Antibody Fv designs against a Rhodopseudomonas (2Fe-2S) ferredoxin domain-containing protein

Target: MLICGKCLSKIDGGKKLKQALKAELKRAAAARGGKRPKLVTTSCLGICPKRAVVTASAGTLAWGEYVLVEDRAAANSASKLLDA

Starting Fv, numbered sequentially along each chain: VH: EVQLQQSGPELVQPGASVKISCKTSGYTFTGYNMHWVKQSHGKSLEWIGGIKPSNGSTSYKQSFKDKATLTVDKSSSTAYMELNSLTSEDSAVYYCATGEFDYWGQGTLVTVSA VL: DILLTQSPAILSVSPGERVSFSCRASQSVNLFLHWFQQRINGSPRLLIEYASTLASGIPSRFSGSGSGTDFTLTINSVESEDIADYYCQQAHSTTITFGSGTKLEIK

Predicted starting complex, target first:
Amino acid sequence: MLICGKCLSKIDGGKKLKQALKAELKRAAAARGGKRPKLVTTSCLGICPKRAVVTASAGTLAWGEYVLVEDRAAANSASKLLDA
Amino acid sequence: EVQLQQSGPELVQPGASVKISCKTSGYTFTGYNMHWVKQSHGKSLEWIGGIKPSNGSTSYKQSFKDKATLTVDKSSSTAYMELNSLTSEDSAVYYCATGEFDYWGQGTLVTVSA
Amino acid sequence: DILLTQSPAILSVSPGERVSFSCRASQSVNLFLHWFQQRINGSPRLLIEYASTLASGIPSRFSGSGSGTDFTLTINSVESEDIADYYCQQAHSTTITFGSGTKLEIK
Repeated sequence: MLICGKCLSKIDGGKKLKQALKAELKRAAAARGGKRPKLVTTSCLGICPKRAVVTASAGTLAWGEYVLVEDRAAANSASKLLDA
Repeated sequence: EVQLQQSGPELVQPGASVKISCKTSGYTFTGYNMHWVKQSHGKSLEWIGGIKPSNGSTSYKQSFKDKATLTVDKSSSTAYMELNSLTSEDSAVYYCATGEFDYWGQGTLVTVSA
Repeated sequence: DILLTQSPAILSVSPGERVSFSCRASQSVNLFLHWFQQRINGSPRLLIEYASTLASGIPSRFSGSGSGTDFTLTINSVESEDIADYYCQQAHSTTITFGSGTKLEIK
């Protein structure tokens, strides 16, 4: 799954948010018996929210969906990304 | 161990329908999307569509919207694809695959006899 | 739909050679480009996800590169078990599409 690098650089604590998302994806994937997806950084996903990081996967884009991740919502965002 | 076990080969007449099953094990069925892929003999792979087992939501390639119907049975952890109004153009191997395409079924051969 | 053009259609190489597979997209797919191997009578097998990330259990002789529209799969030293068809796939649009494939033959 992809995460917007420009979004990460714009927000306070972007590195911490990325690490928190990785940790939640690992935990959620283990609970579902699935493979933990790798979080790959790209320069831009075409959407630049002020206080969130844009992510997407093959599963989300087949339904035309982007997932916005805030630090406090990282666990809920991980579950949406695993619906890929 | 994740497994996707598909139903066996089908030999059918033109105009019939067929329903292919994809039984899953080794992971939480409602936690990942399911995709279906067609491969005609000697040809590339063609995405048919996907389904979210959690709520039944589907996404189809436009050319398959009137041909294929994707469903799930949560209680048996099984995904289904029904193909209607079969013609010789529908003769192919059909695969189910998990949402990131990291696990695939063994394929189901459908042969539509002339 | 996003068209993926794979070239060449057939690669014929000797064991131990380096081989590269090309995939070009009709419009940008960002990094949403995956590579699959399919041996005769086998199901597709994920090799590379998101252009360059090696899938679990895949030998390190496989690698991927590229972004946007131009992508490459490389086998740095071909082995006889690598005889297969190779497909690229994009998952950037709401319609997932596959390339036409490249057949790898061993001389």

All structures here are models, and the binding effects are predicted from them rather than measured.

1. The first design makes VL Y50R in the starting Fv, our initial reference. This CDR-L2 tyrosine lies against target M1 and L2 and hydrogen-bonds to the M1 backbone. Computed binding goes down sharply, with no reliable pose. A flexible, charged arginine is probably a poor replacement for a ring on these hydrophobic residues.

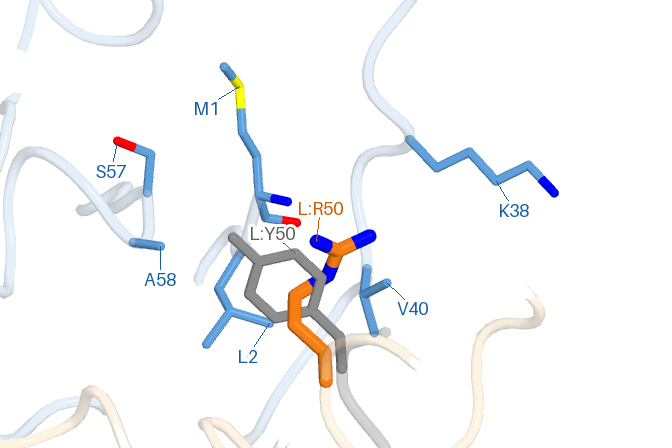
VL Y50R near target M1, L2 and K38, with the old side chain gray, the new one orange and target residues blue. In every panel, a dashed line is a polar contact in that particular model; some don't hold up in repeat predictions, and the text doesn't count them.

2. Next is VH G31L/N33D with VL T53Y. The VH G31 backbone hydrogen-bonds to target R32, VH N33 contacts target W63, A84 and the D83 backbone, and VL T53 rests on target K38. Computed binding goes far down, and no convincing complex emerges. An aspartate near target D83 could be repelled, but any of the three substitutions may be responsible.

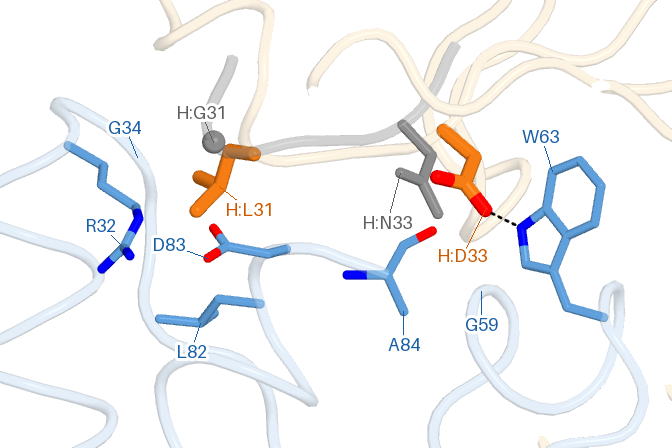
VH G31L/N33D beside target R32, W63, D83 and A84.

3. VH G31S/G99E is combined with VL L31K. VH G31 bonds to target R32, VH G99 in CDR-H3 grazes target A84, and VL L31 packs against target L2 and T42. The result is a large drop in computed binding. Without a dependable pose, crowding at the glycines cannot be separated from lost leucine packing.

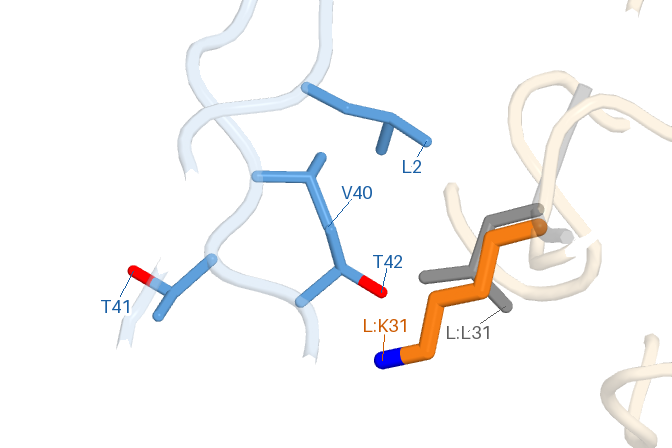
VL L31K with target L2, V40, T41 and T42.

4. VH N33P alone replaces the CDR-H1 asparagine that touches target W63 and A84 and bonds to the D83 backbone. Computed binding goes up, making this the reference. Proline gives up the hydrogen bond but packs against target W63 and D83, while VH E100 gains a bond to the target G59 backbone. The rigid ring likely suits the tryptophan surface and may steady the loop.

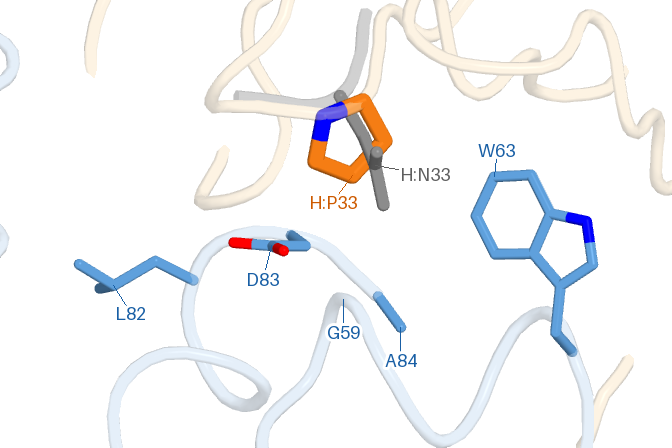
VH N33P next to target W63, D83 and A84.

5. This design tries VH G50A/G99Y with VL N30V. The glycines only brush target W63 and G59, respectively, while VL N30 hydrogen-bonds to target T42 and the C44 backbone. Down goes computed binding, by a wide margin, and the pose is uncertain. Valine cannot make those side-chain bonds, though added bulk at either glycine could also matter.

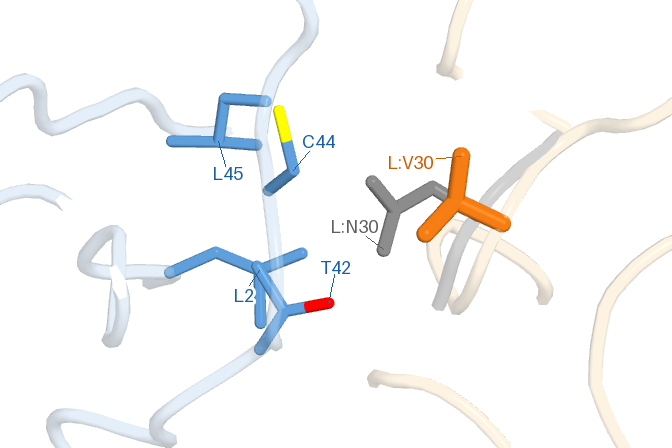
VL N30V, laid onto the reference pose, near target T42, C44 and L45.

6. VH D102E accompanies VL N30H. The aspartate lies against target K35, and the asparagine bonds to target T42 and C44. Computed binding goes down. The glutamate still touches K35, but the histidine trades the hydrogen bonds for contact with target L45. VL F32 also loses L45, and VL Y50 its bond to the target A58 backbone. The histidine seems the likelier cause, though it is not tested alone.

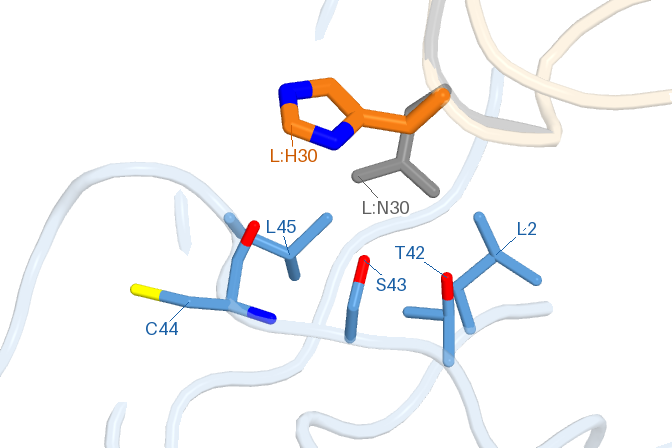
VL N30H among target T42, C44 and L45.

7. VH G31A/G50I and VL A91S alter small residues that respectively bond to target R32, skim W63 and pack on A58. Computed binding goes down steeply, leaving no trustworthy pose. Every design replacing VH G31 or G50 has fared this way, which could mean space is tight, but each carried other substitutions.

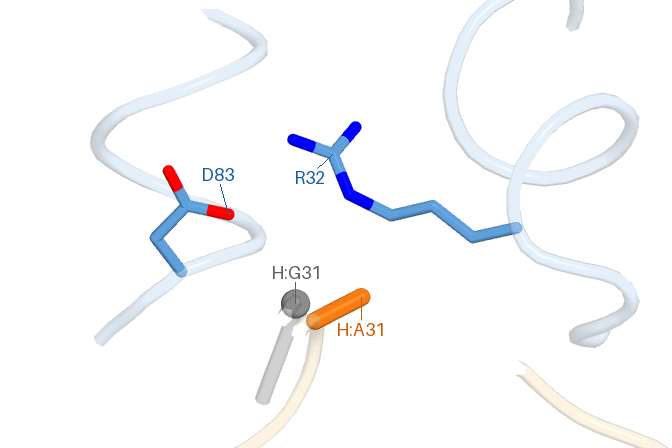
VH G31A near target R32 and D83.

8. In VL L31K/F32V/T94G, the original leucine touches target L2 and T42, the phenylalanine covers L2, L45, A56, S57 and L61, and the threonine meets A62. For this combination, computed binding goes down. Lysine hardly reaches the target, valine keeps only L2 and L61, and VL N30 loses its bond to target C44. Thinner hydrophobic packing probably outweighs a new backbone hydrogen bond between VL G94 and target L61.

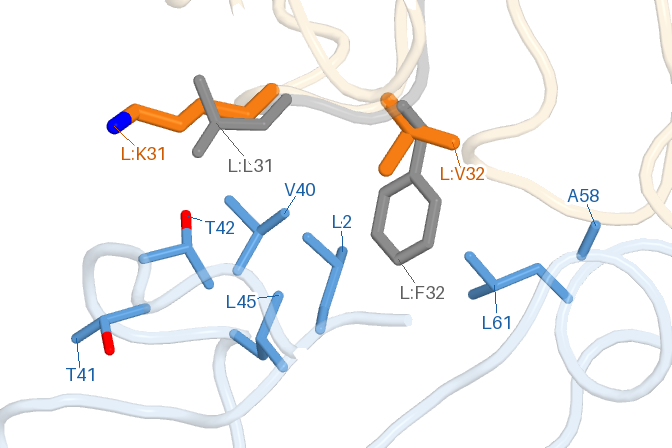
VL L31K/F32V facing target L2, T42, L45 and L61.

9. VH K52N changes a CDR-H2 lysine that lies along target W63 and A84 and forms a salt bridge with E65. This single substitution sends computed binding far down, with no credible pose. Short, neutral asparagine presumably supplies neither the packing nor the charge pairing.

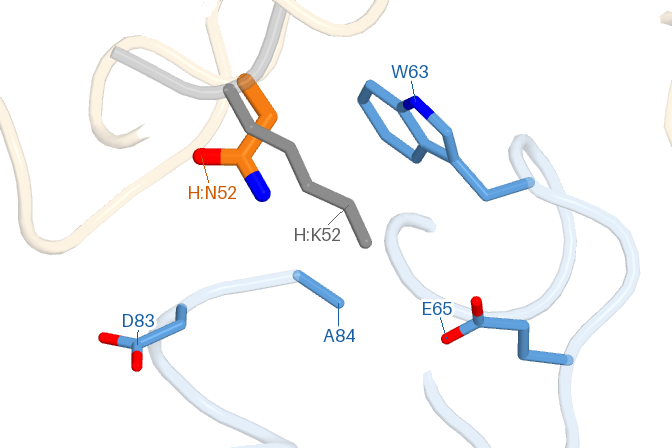
VH K52N with target W63, E65 and A84.

10. VH G99D/D102A comes with VL H92V. VH G99 and VL H92 scarcely touch target G59 and L61, respectively, and VH D102 rests on target K35. Computed binding goes up, and all three enter the reference. VH D99 and Y103 now hydrogen-bond to the K35 backbone, VH E100 forms a salt bridge with its side chain, and VH A102 still packs against it. VL V92 remains peripheral, so a better fit of CDR-H3 around that lysine is the likely explanation.

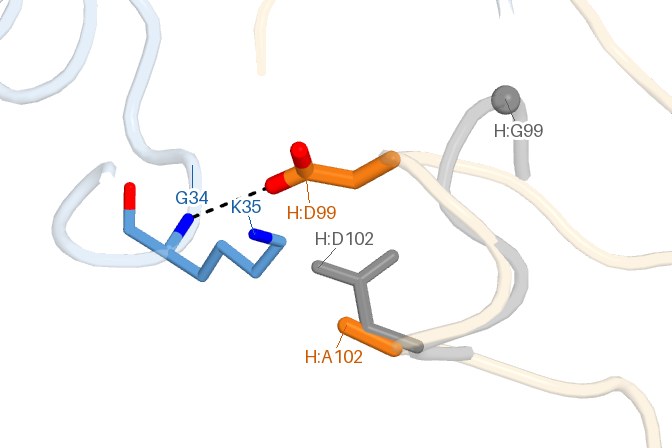
VH G99D/D102A beside target G34 and K35.

11. Next come VH Y103F and VL T94N. The tyrosine packs on target K35 and bonds to its backbone, while the threonine contacts target A62. Computed binding holds about level, so the reference stays. Phenylalanine loses the bond but lies against target G34 and K35, and VL N94 makes a backbone bond with target L61. Small gains and losses may cancel.

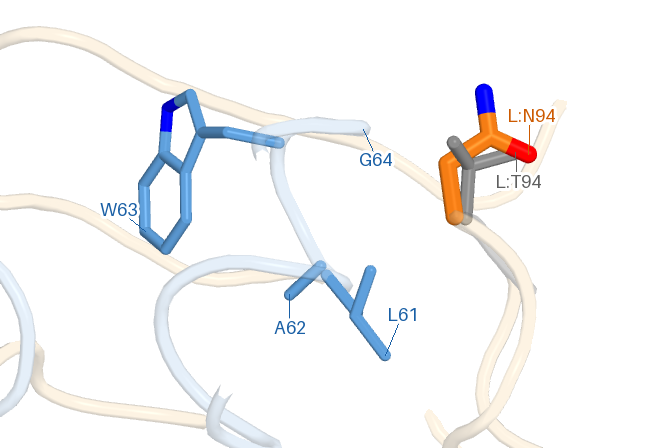
VL T94N alongside target L61, A62 and W63.

12. VH D99Y with VL V92Y replaces the aspartate bonded to the target K35 backbone and the valine at the edge of target L61. Computed binding goes down a long way. VH Y99 keeps the K35 contacts and VL Y92 makes little contact, but VH E100 loses both its K35 salt bridge and its bond to target A58. Extra bulk may displace that glutamate, and the lost negative charge could contribute.

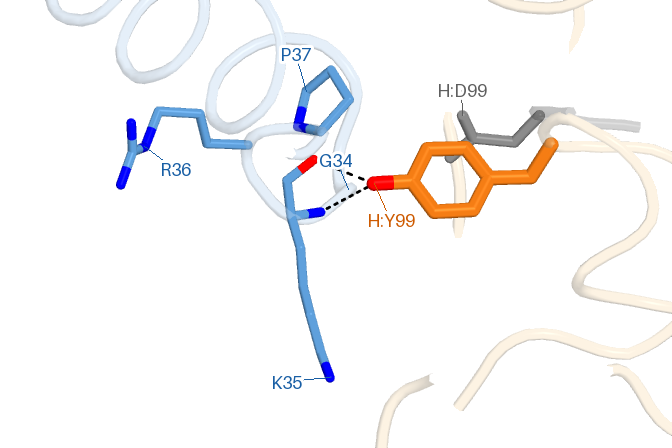
VH D99Y near target G34, K35 and R36.

13. VH E100K/Y103G is paired with VL T94S. The glutamate engages target K35 and the A58 backbone, the tyrosine also holds K35, and the threonine touches target A62. A heavy fall in computed binding follows, with no settled pose. Reversing the charge beside K35 and removing a ring are both plausible causes.

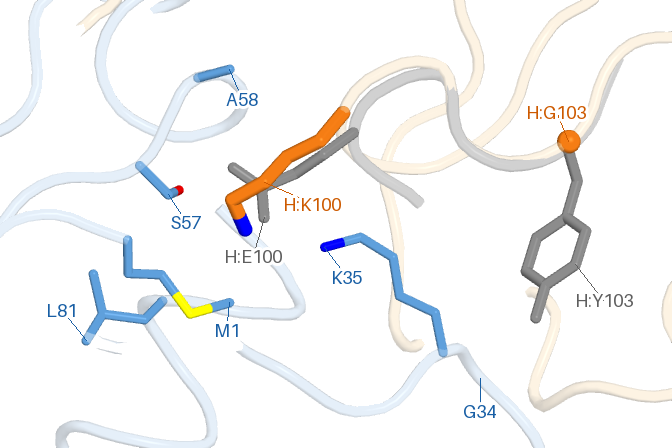
VH E100K/Y103G, laid onto the reference pose, near target K35, S57 and A58.

14. VL F32M/L33F changes neighbors in CDR-L1. The phenylalanine sits on target L2, A56, S57 and L61, while the leucine has no consistent target contact. Computed binding goes up, giving a new reference. VL M32 packs against target L2, S57, A58 and L61, and VL E49 gains a salt bridge with target K38. Methionine may fit the patch through flexibility while keeping the reach valine lacks. VL F33 makes no steady contact but could contribute indirectly.

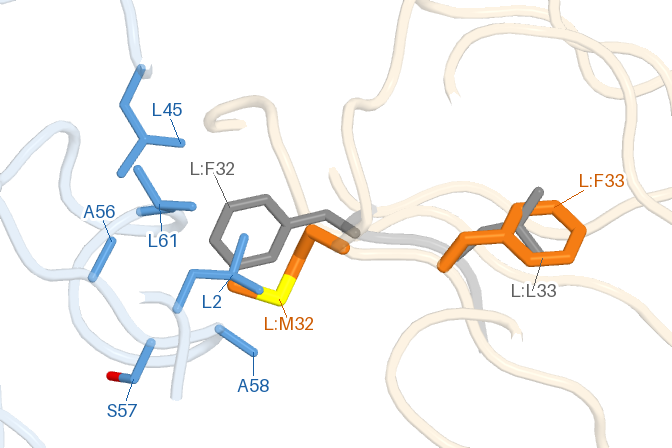
VL F32M/L33F with target L2, S57, A58 and L61.

15. In VL V29T/T53S/T94G, V29 has no steady target contact, T53 packs on target K38, and T94 now only skims target L61 through G64. Computed binding goes up, and these substitutions are kept. VL S53 hydrogen-bonds to K38, VL G94 makes a backbone bond with L61, and VH E100 settles against target S57 and A58, although VH G31 loses its bond to R32. VL T29 stays off the target. The new bonds may help, but the L61 bond also appears in designs 8 and 11 without a net gain.

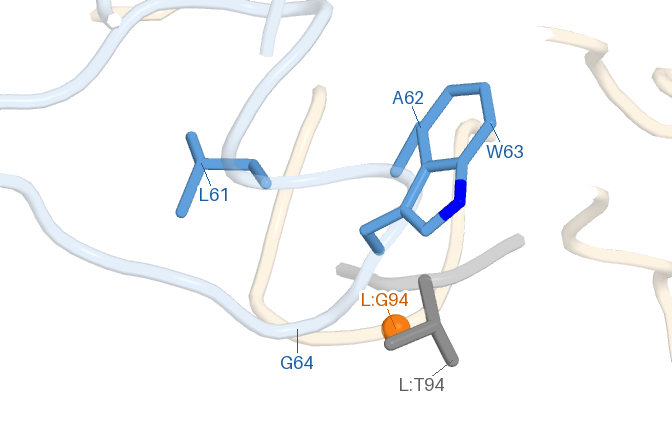
VL T94G next to target L61, A62, W63 and G64.

Design 15 is the best overall, with a confidently modelled interface and predicted binding far above the start. It carries VH N33P/G99D/D102A and VL V29T/F32M/L33F/T53S/H92V/T94G.

Final Fv: VH: EVQLQQSGPELVQPGASVKISCKTSGYTFTGYPMHWVKQSHGKSLEWIGGIKPSNGSTSYKQSFKDKATLTVDKSSSTAYMELNSLTSEDSAVYYCATDEFAYWGQGTLVTVSA VL: DILLTQSPAILSVSPGERVSFSCRASQSTNLMFHWFQQRINGSPRLLIEYASSLASGIPSRFSGSGSGTDFTLTINSVESEDIADYYCQQAVSGTITFGSGTKLEIK

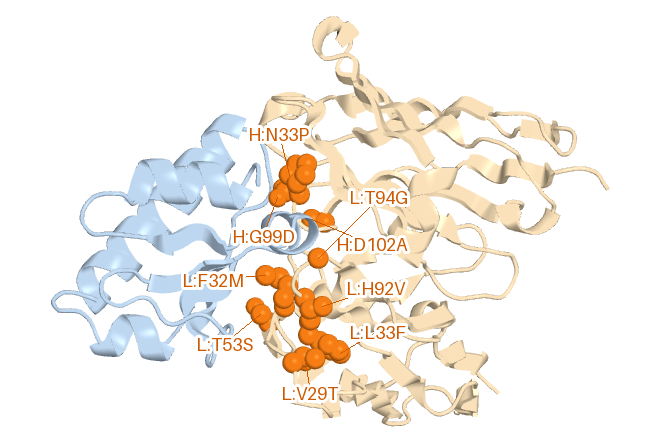
The final complex, with the target pale blue, the binder pale orange and side chains that differ from the start as orange spheres.

For this target, the predictions favor proline at VH 33 against target W63, lysine at VH 52 pairing with target E65, and an aromatic residue at VL 50 over target M1 and L2. Single substitutions support these choices most directly.

The combined designs suggest acidic residues at VH 99 and 100 and a ring at VH 103 around target K35. They also favor hydrophobic side chains with enough reach at VL 31 and 32 for the surface around target L2, T42 and L61, asparagine at VL 30, and polar partners at VL 49 and 53 for target K38. Avoid arginine at VL 50 and asparagine at VH 52. On less direct evidence, avoid positive charge at VL 31 or VH 100, tyrosine at VH 99, and replacing the glycines at VH 31 and 50.